Biochemist: The site on this Trm112 family protein, from a Verrucomicrobiota bacterium, is mostly loop, with greasy side chains mixed among charged and polar ones. How does a nanobody cover the grease while satisfying the polar groups?

The target sequence is: MEETLLELLCAPLSHAALRMASSTELRQINSRIQQRLIRNRDGSILDIELDGSLLCESEKTCYPIRDGLPVLVPGEAFDWPLTS

The starting nanobody is: QVQLVESGGGSVQAGGSLRLSCAASGKDVNPAFYGWFRQAPGKEREGVAALLTIGRIPYYADSVKGRFTVSLDNAKNTVYLQMNSLKPEDTALYYCAATTRIPSSWSSPSKYDYWGQGTQVTVSA

Structural biologist: We can judge each variant against the reference, meaning the best design so far. All structures and binding outcomes here are computed, not measured. Numbering runs sequentially along each chain and follows no antibody scheme.

Biochemist: Should the binder swaps T100F and S105K, together in CDR3, go into affinity maturation?

Structural biologist: No, they are predicted to undermine binding. F100 keeps the backbone hydrogen bond from T100 to target M20 and adds contact with target S22. K105 loses the serine's faint touch on target L6, and binder L52 slips off target L9. Neither swap can be blamed individually.

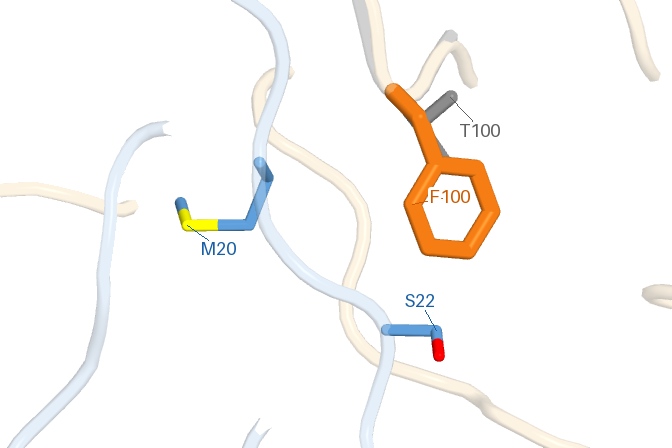
T100F beside target M20 and S22, with the old side chain gray, the new one orange and target residues blue. Here and below, any dashes link polar atoms that lie close in one sampled model; the text counts only contacts that most of the models share.

Biochemist: Is R56G, in the binder's CDR2, tolerated without loss of affinity?

Structural biologist: Yes, predicted affinity is about unchanged. Neither arginine nor glycine makes a lasting contact with the target, which probably explains it. The reference keeps R56.

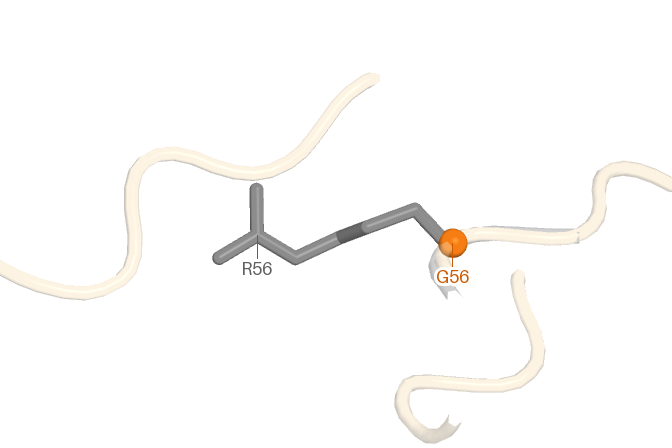
R56G, with no target residue near enough to draw.

Biochemist: Should I worry about I54E, also in CDR2?

Structural biologist: Yes, binding is predicted to be far worse. Binder I54 sits against target M20, L54, I65 and P70, and with glutamate the nanobody cannot be placed reliably. Burying a carboxylate in that hydrophobic patch likely strips away its water with nothing to compensate.

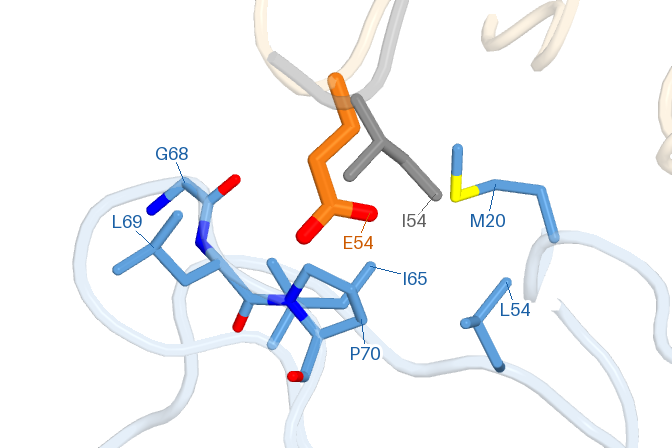
I54E laid onto the earlier pose, with target M20, L54, I65, G68, L69 and P70.

Biochemist: Do D28Y in CDR1 and I102P in CDR3 belong in the maturation round as a pair?

Structural biologist: No, predicted binding falls sharply, and no convincing arrangement emerges. Binder D28 normally touches target S22 and hydrogen-bonds to the side chain and backbone of T24. Binder I102 lies against target L9, L18 and L54 and shares a backbone hydrogen bond with L18. Tyrosine removes the carboxylate and proline removes a backbone NH, so either could be responsible.

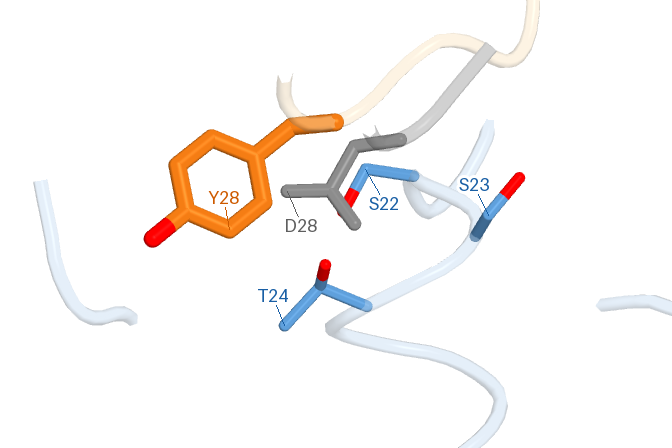
D28Y with target S22, S23 and T24.

Biochemist: Does affinity survive R101W in CDR3?

Structural biologist: Yes, and it is predicted to improve. The arginine only grazes target L18 and R19, whereas tryptophan rests against target A17, L18, R19 and E57. Its broad ring probably covers the nonpolar parts of those residues, and the swap also removes a positive charge near R19. This becomes the reference.

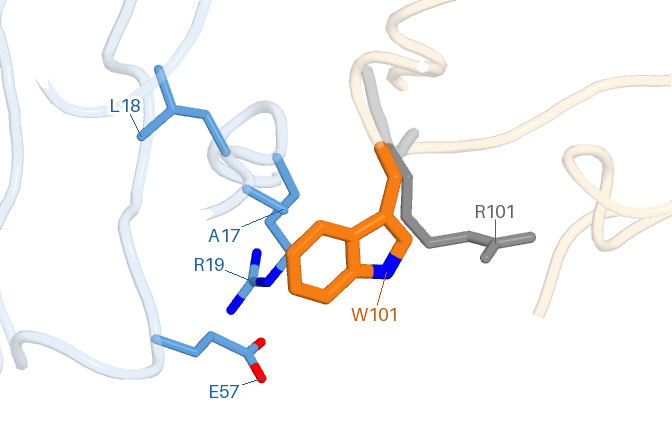
R101W with target A17, L18, R19 and E57.

Biochemist: Is there cause for concern in combining N30V, in CDR1, with I54V?

Structural biologist: No, the pair should enhance binding. Binder N30 gives up a hydrogen bond to the backbone of target A21, and V30 nestles against target M20 and S22. Binder V54 still meets target M20, I65 and P70, trading L54 for L69. New backbone hydrogen bonds join binder D28 to target S23 and binder G55 to target G68, and binder Y59 reaches target E3. Binder D28 and I102 lose their packing with target S22 and L18, respectively. The loops may be seating more closely, though the credit is shared. Both swaps join the reference.

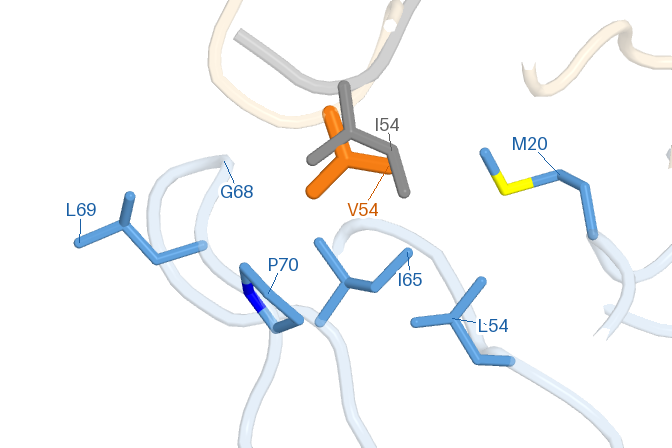
I54V with target M20, L54, I65, G68, L69 and P70.

Biochemist: Would you take the reversal, W101R, into maturation on this background?

Structural biologist: No, it is expected to undermine binding severely. The ring's contact with target A17, L18, R19 and E57 dwindles to a brush with L18 and R19. Binder L52 regains target L9, and binder I102 trades target L54 for L18, but that apparently cannot replace the tryptophan.

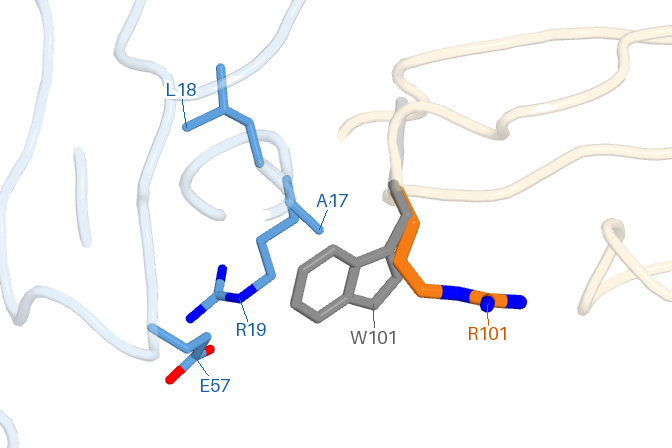
W101R with target A17, L18, R19 and E57.

Biochemist: Is T100W, next door in CDR3, tolerated?

Structural biologist: No, predicted affinity drops. The backbone bond to target M20 remains, the ring reaches target R19, and binder D28 gains a hydrogen bond to target S22, while binder Y59 loses target E3. Those contacts don't clearly explain the loss. Both variants with an aromatic here fare worse, so bulk may fit poorly.

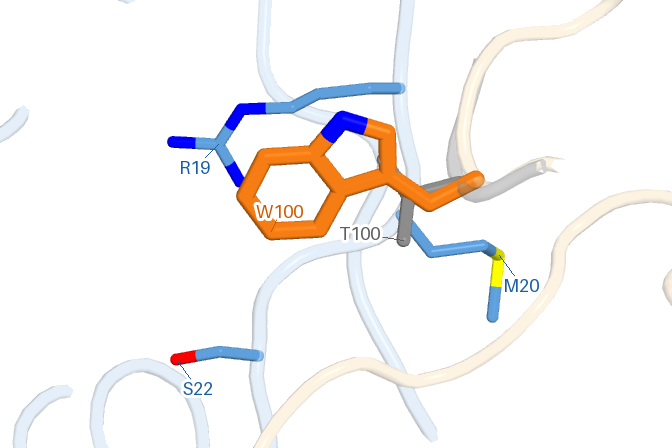
T100W with target R19, M20 and S22.

Biochemist: Need I worry about I102L in the binder?

Structural biologist: Yes, binding is predicted to worsen. Leucine retains contact with target L9 and L54 and the backbone bond to L18, and also leans on L18. Binder D28 and S105 gain hydrogen bonds to target S22 and E3, respectively, while binder Y59 loses E3. The contacts offer no clear cause; perhaps beta-branched isoleucine better supports the extended backbone.

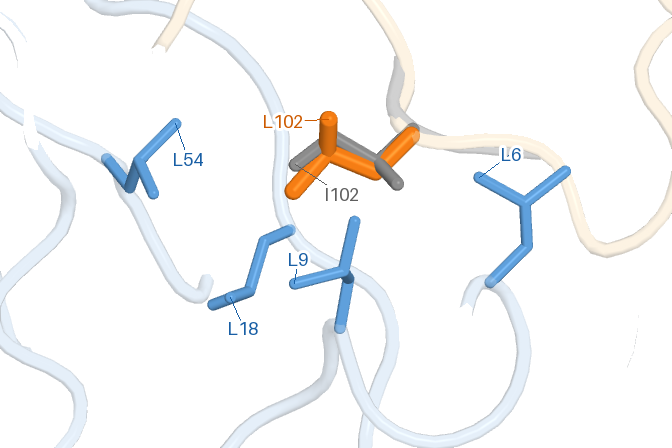
I102L with target L6, L9, L18 and L54.

Biochemist: Is D28G, in CDR1, a candidate for maturation?

Structural biologist: No, predicted binding is much weaker. Glycine keeps the backbone bond to target S23 but loses both hydrogen bonds to T24. The aspartate probably anchors CDR1 at the start of that target helix, where exposed NH groups welcome a carboxylate. Glycine may also loosen the loop.

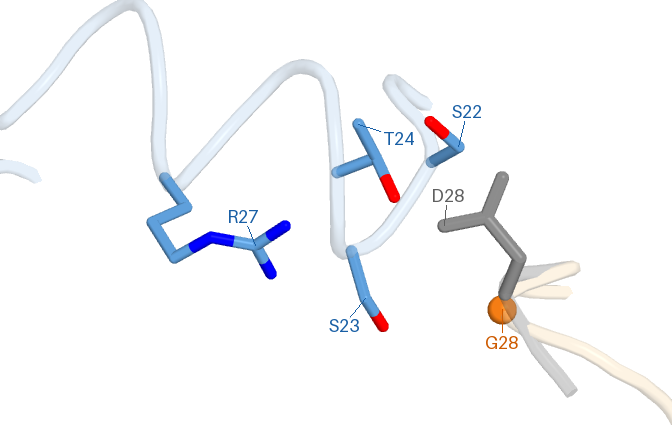
D28G with target S22, S23, T24 and R27.

Biochemist: Can CDR2 take I57V without losing affinity?

Structural biologist: Yes, modelled affinity stays about level. Binder I57 touches target L5 in the starting design but has no consistent partner in this reference, and neither does valine. The missing methyl seems to matter little, and I57 stays.

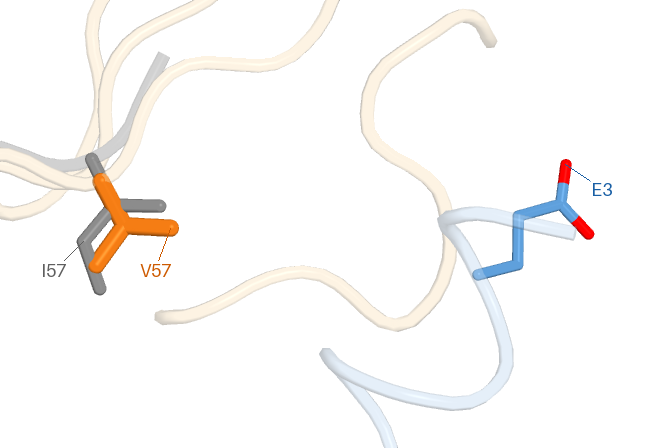
I57V near target E3.

Biochemist: Should I be uneasy about the binder pair I57K and W101R?

Structural biologist: Yes, binding is predicted to worsen greatly, and the nanobody shifts on the target. K57, like isoleucine, finds no regular partner, while R101 only skims target L18 and R19. Binder L52 and I102 pick up target L9 and L18, respectively, and binder Y59 loses target E3. W101R alone already causes a large drop, so the lysine need not be at fault.

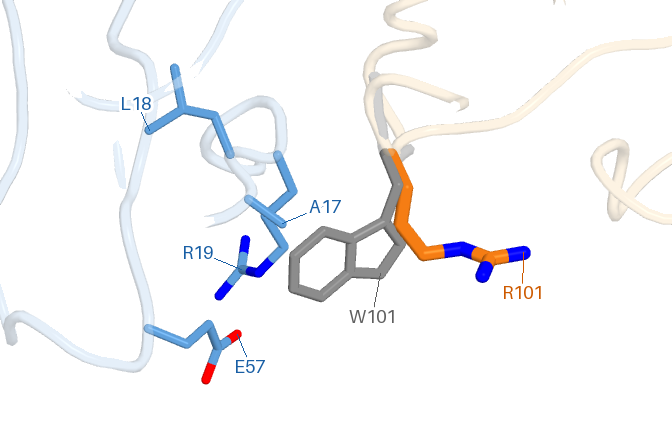
W101R from the paired variant, with target A17, L18, R19 and E57.

Biochemist: Should S105L, in CDR3, go forward?

Structural biologist: No, it is predicted to weaken binding. Leucine makes only the same glancing contact with target L6 as serine, and binder Y59 loses target E3. The extra hydrophobic surface seems to find nothing useful to cover.

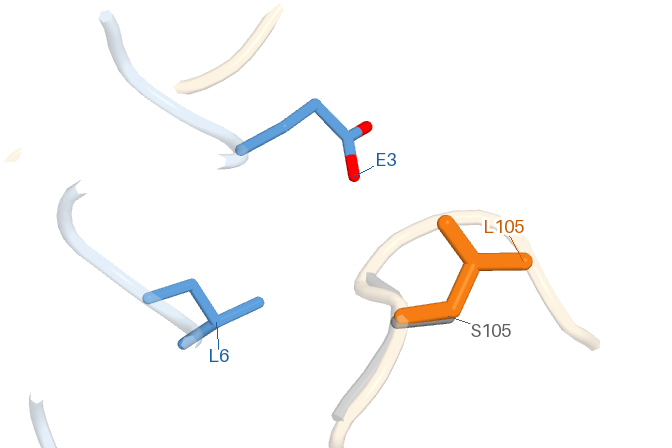
S105L with target E3 and L6.

Biochemist: Does affinity hold with V29Q in CDR1?

Structural biologist: Yes, it even improves in the prediction. Neither residue engages the target steadily, but neighboring binder D28 gains a hydrogen bond to target S22. The benefit may be indirect, through loop shape. That bond also appears in variants that fare worse, so it is not a full explanation. Q29 enters the reference.

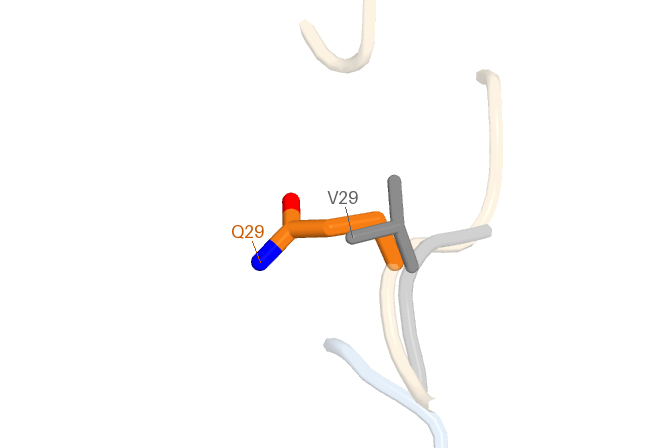
V29Q, with no target residue within drawing range.

Biochemist: Is S105P in the binder anything to worry about?

Structural biologist: Yes, predicted binding declines. Proline, like serine, hardly reaches target L6, although binder W106 now settles against it. The contacts leave the decline unexplained. Every variant replacing S105 fares worse, so a small polar residue may suit this stretch of CDR3.

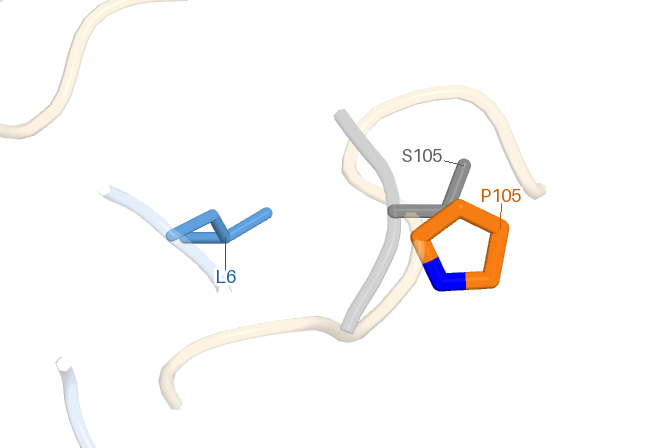
S105P beside target L6.

Biochemist: Would you mature Y59L in CDR2 together with S104G in CDR3?

Structural biologist: No, the pair is expected to reduce binding. In this reference, binder Y59 hydrogen-bonds to the backbone of target T4 and lies against L6. Leucine keeps L6 and reaches target E2 but loses the bond. Binder position 104 grazes target L6 either way, and binder I57 gains target L5. The missing tyrosine hydroxyl is a plausible cause, but so is glycine's flexibility.

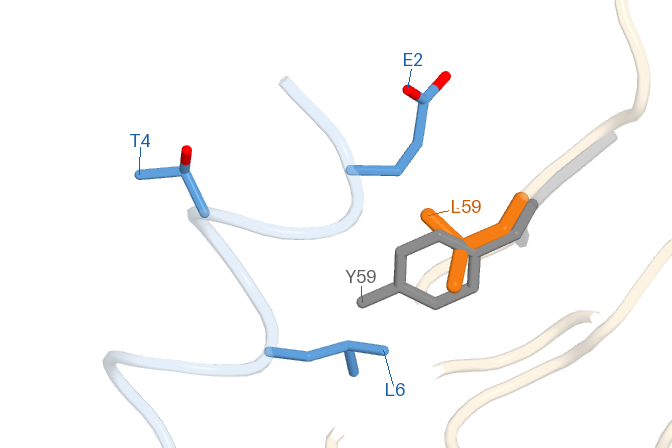
Y59L with target E2, T4 and L6.

Biochemist: Is W101R tolerated now that the binder carries Q29?

Structural biologist: No, a great deal of predicted affinity is lost. Arginine does lie against target R19 here, but the tryptophan's contacts with target A17, L18 and E57 disappear. A flexible, charged chain seems a poor substitute for the flat ring on every background tried.

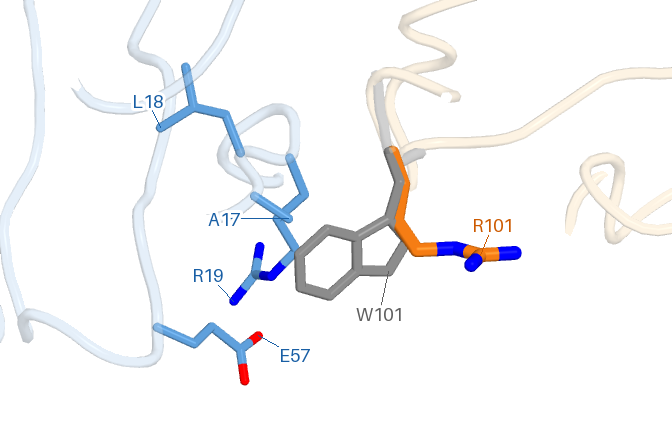
W101R on the Q29 background, with target A17, L18, R19 and E57.

Biochemist: Should T53I in CDR2 concern me?

Structural biologist: No, it is predicted to leave binding essentially alone. Threonine only brushes target M20, and isoleucine makes no persistent contact. Binder D28 adds a hydrogen bond to the backbone of target S23, with no evident benefit. The reference keeps T53.

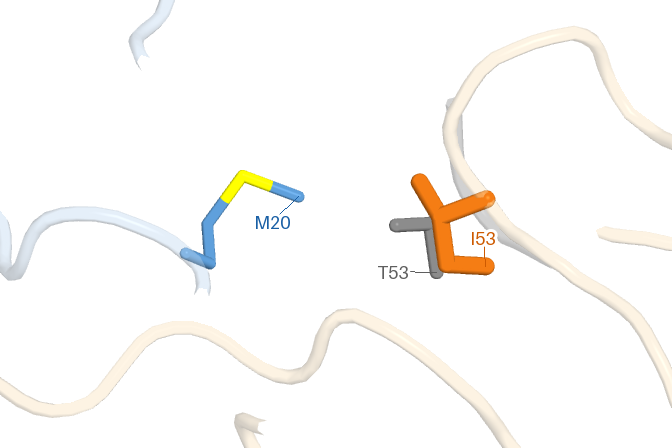
T53I near target M20.

Biochemist: And should L52D, also in CDR2, go into maturation?

Structural biologist: No, predicted binding is far poorer, with no dependable placement of the nanobody. Binder L52 makes only marginal contact with target L9, so that contact alone hardly explains it. Aspartate may bring charge too near the hydrophobic surface, or disturb the support for CDR2.

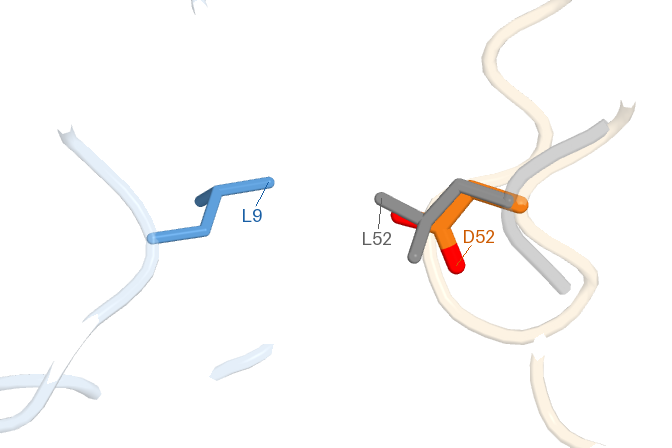
L52D laid onto the earlier pose, with target L9.

Biochemist: Which design comes out best overall?

Structural biologist: The one carrying V29Q, N30V, I54V and R101W. Its predicted binding is far better than the start's, and its interface is modelled with confidence.

Its sequence is: QVQLVESGGGSVQAGGSLRLSCAASGKDQVPAFYGWFRQAPGKEREGVAALLTVGRIPYYADSVKGRFTVSLDNAKNTVYLQMNSLKPEDTALYYCAATTWIPSSWSSPSKYDYWGQGTQVTVSA

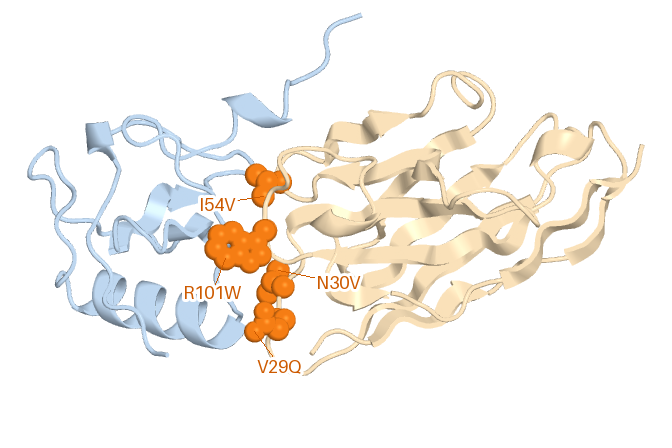
The final complex, with the target pale blue, the binder pale orange and side chains that differ from the start as orange spheres.

Biochemist: So what does this target want from a binder?

Structural biologist: The predictions favor hydrophobic cover of the right shape, held by specific hydrogen bonds. In CDR3, that means a broad aromatic, W101, over target A17, L18, R19 and E57. Beside it, I102 meets target L9 and L54, while the backbones of binder T100 and I102 pair with target M20 and L18.

Compact nonpolar side chains at binder positions 30, 32 and 54 surround target M20, with V54 extending to target I65, L69 and P70, and binder G55 bonding to the backbone of target G68. Binder F33 and Y59 cover target L6, and the tyrosine also bonds to target T4. The polar anchor is binder D28, engaging target S22 to T24, with glutamine preferred over valine beside it.

On the binder, the predictions argue against acids at 52 or 54, arginine at 101, losing the aspartate at 28, bulky aromatics at 100, replacing S105, and even leucine at 102. Positions 53, 56 and 57 accept the single swaps tried. Extra contacts alone do not ensure better predicted binding, and a residue that scarcely meets the target can still matter.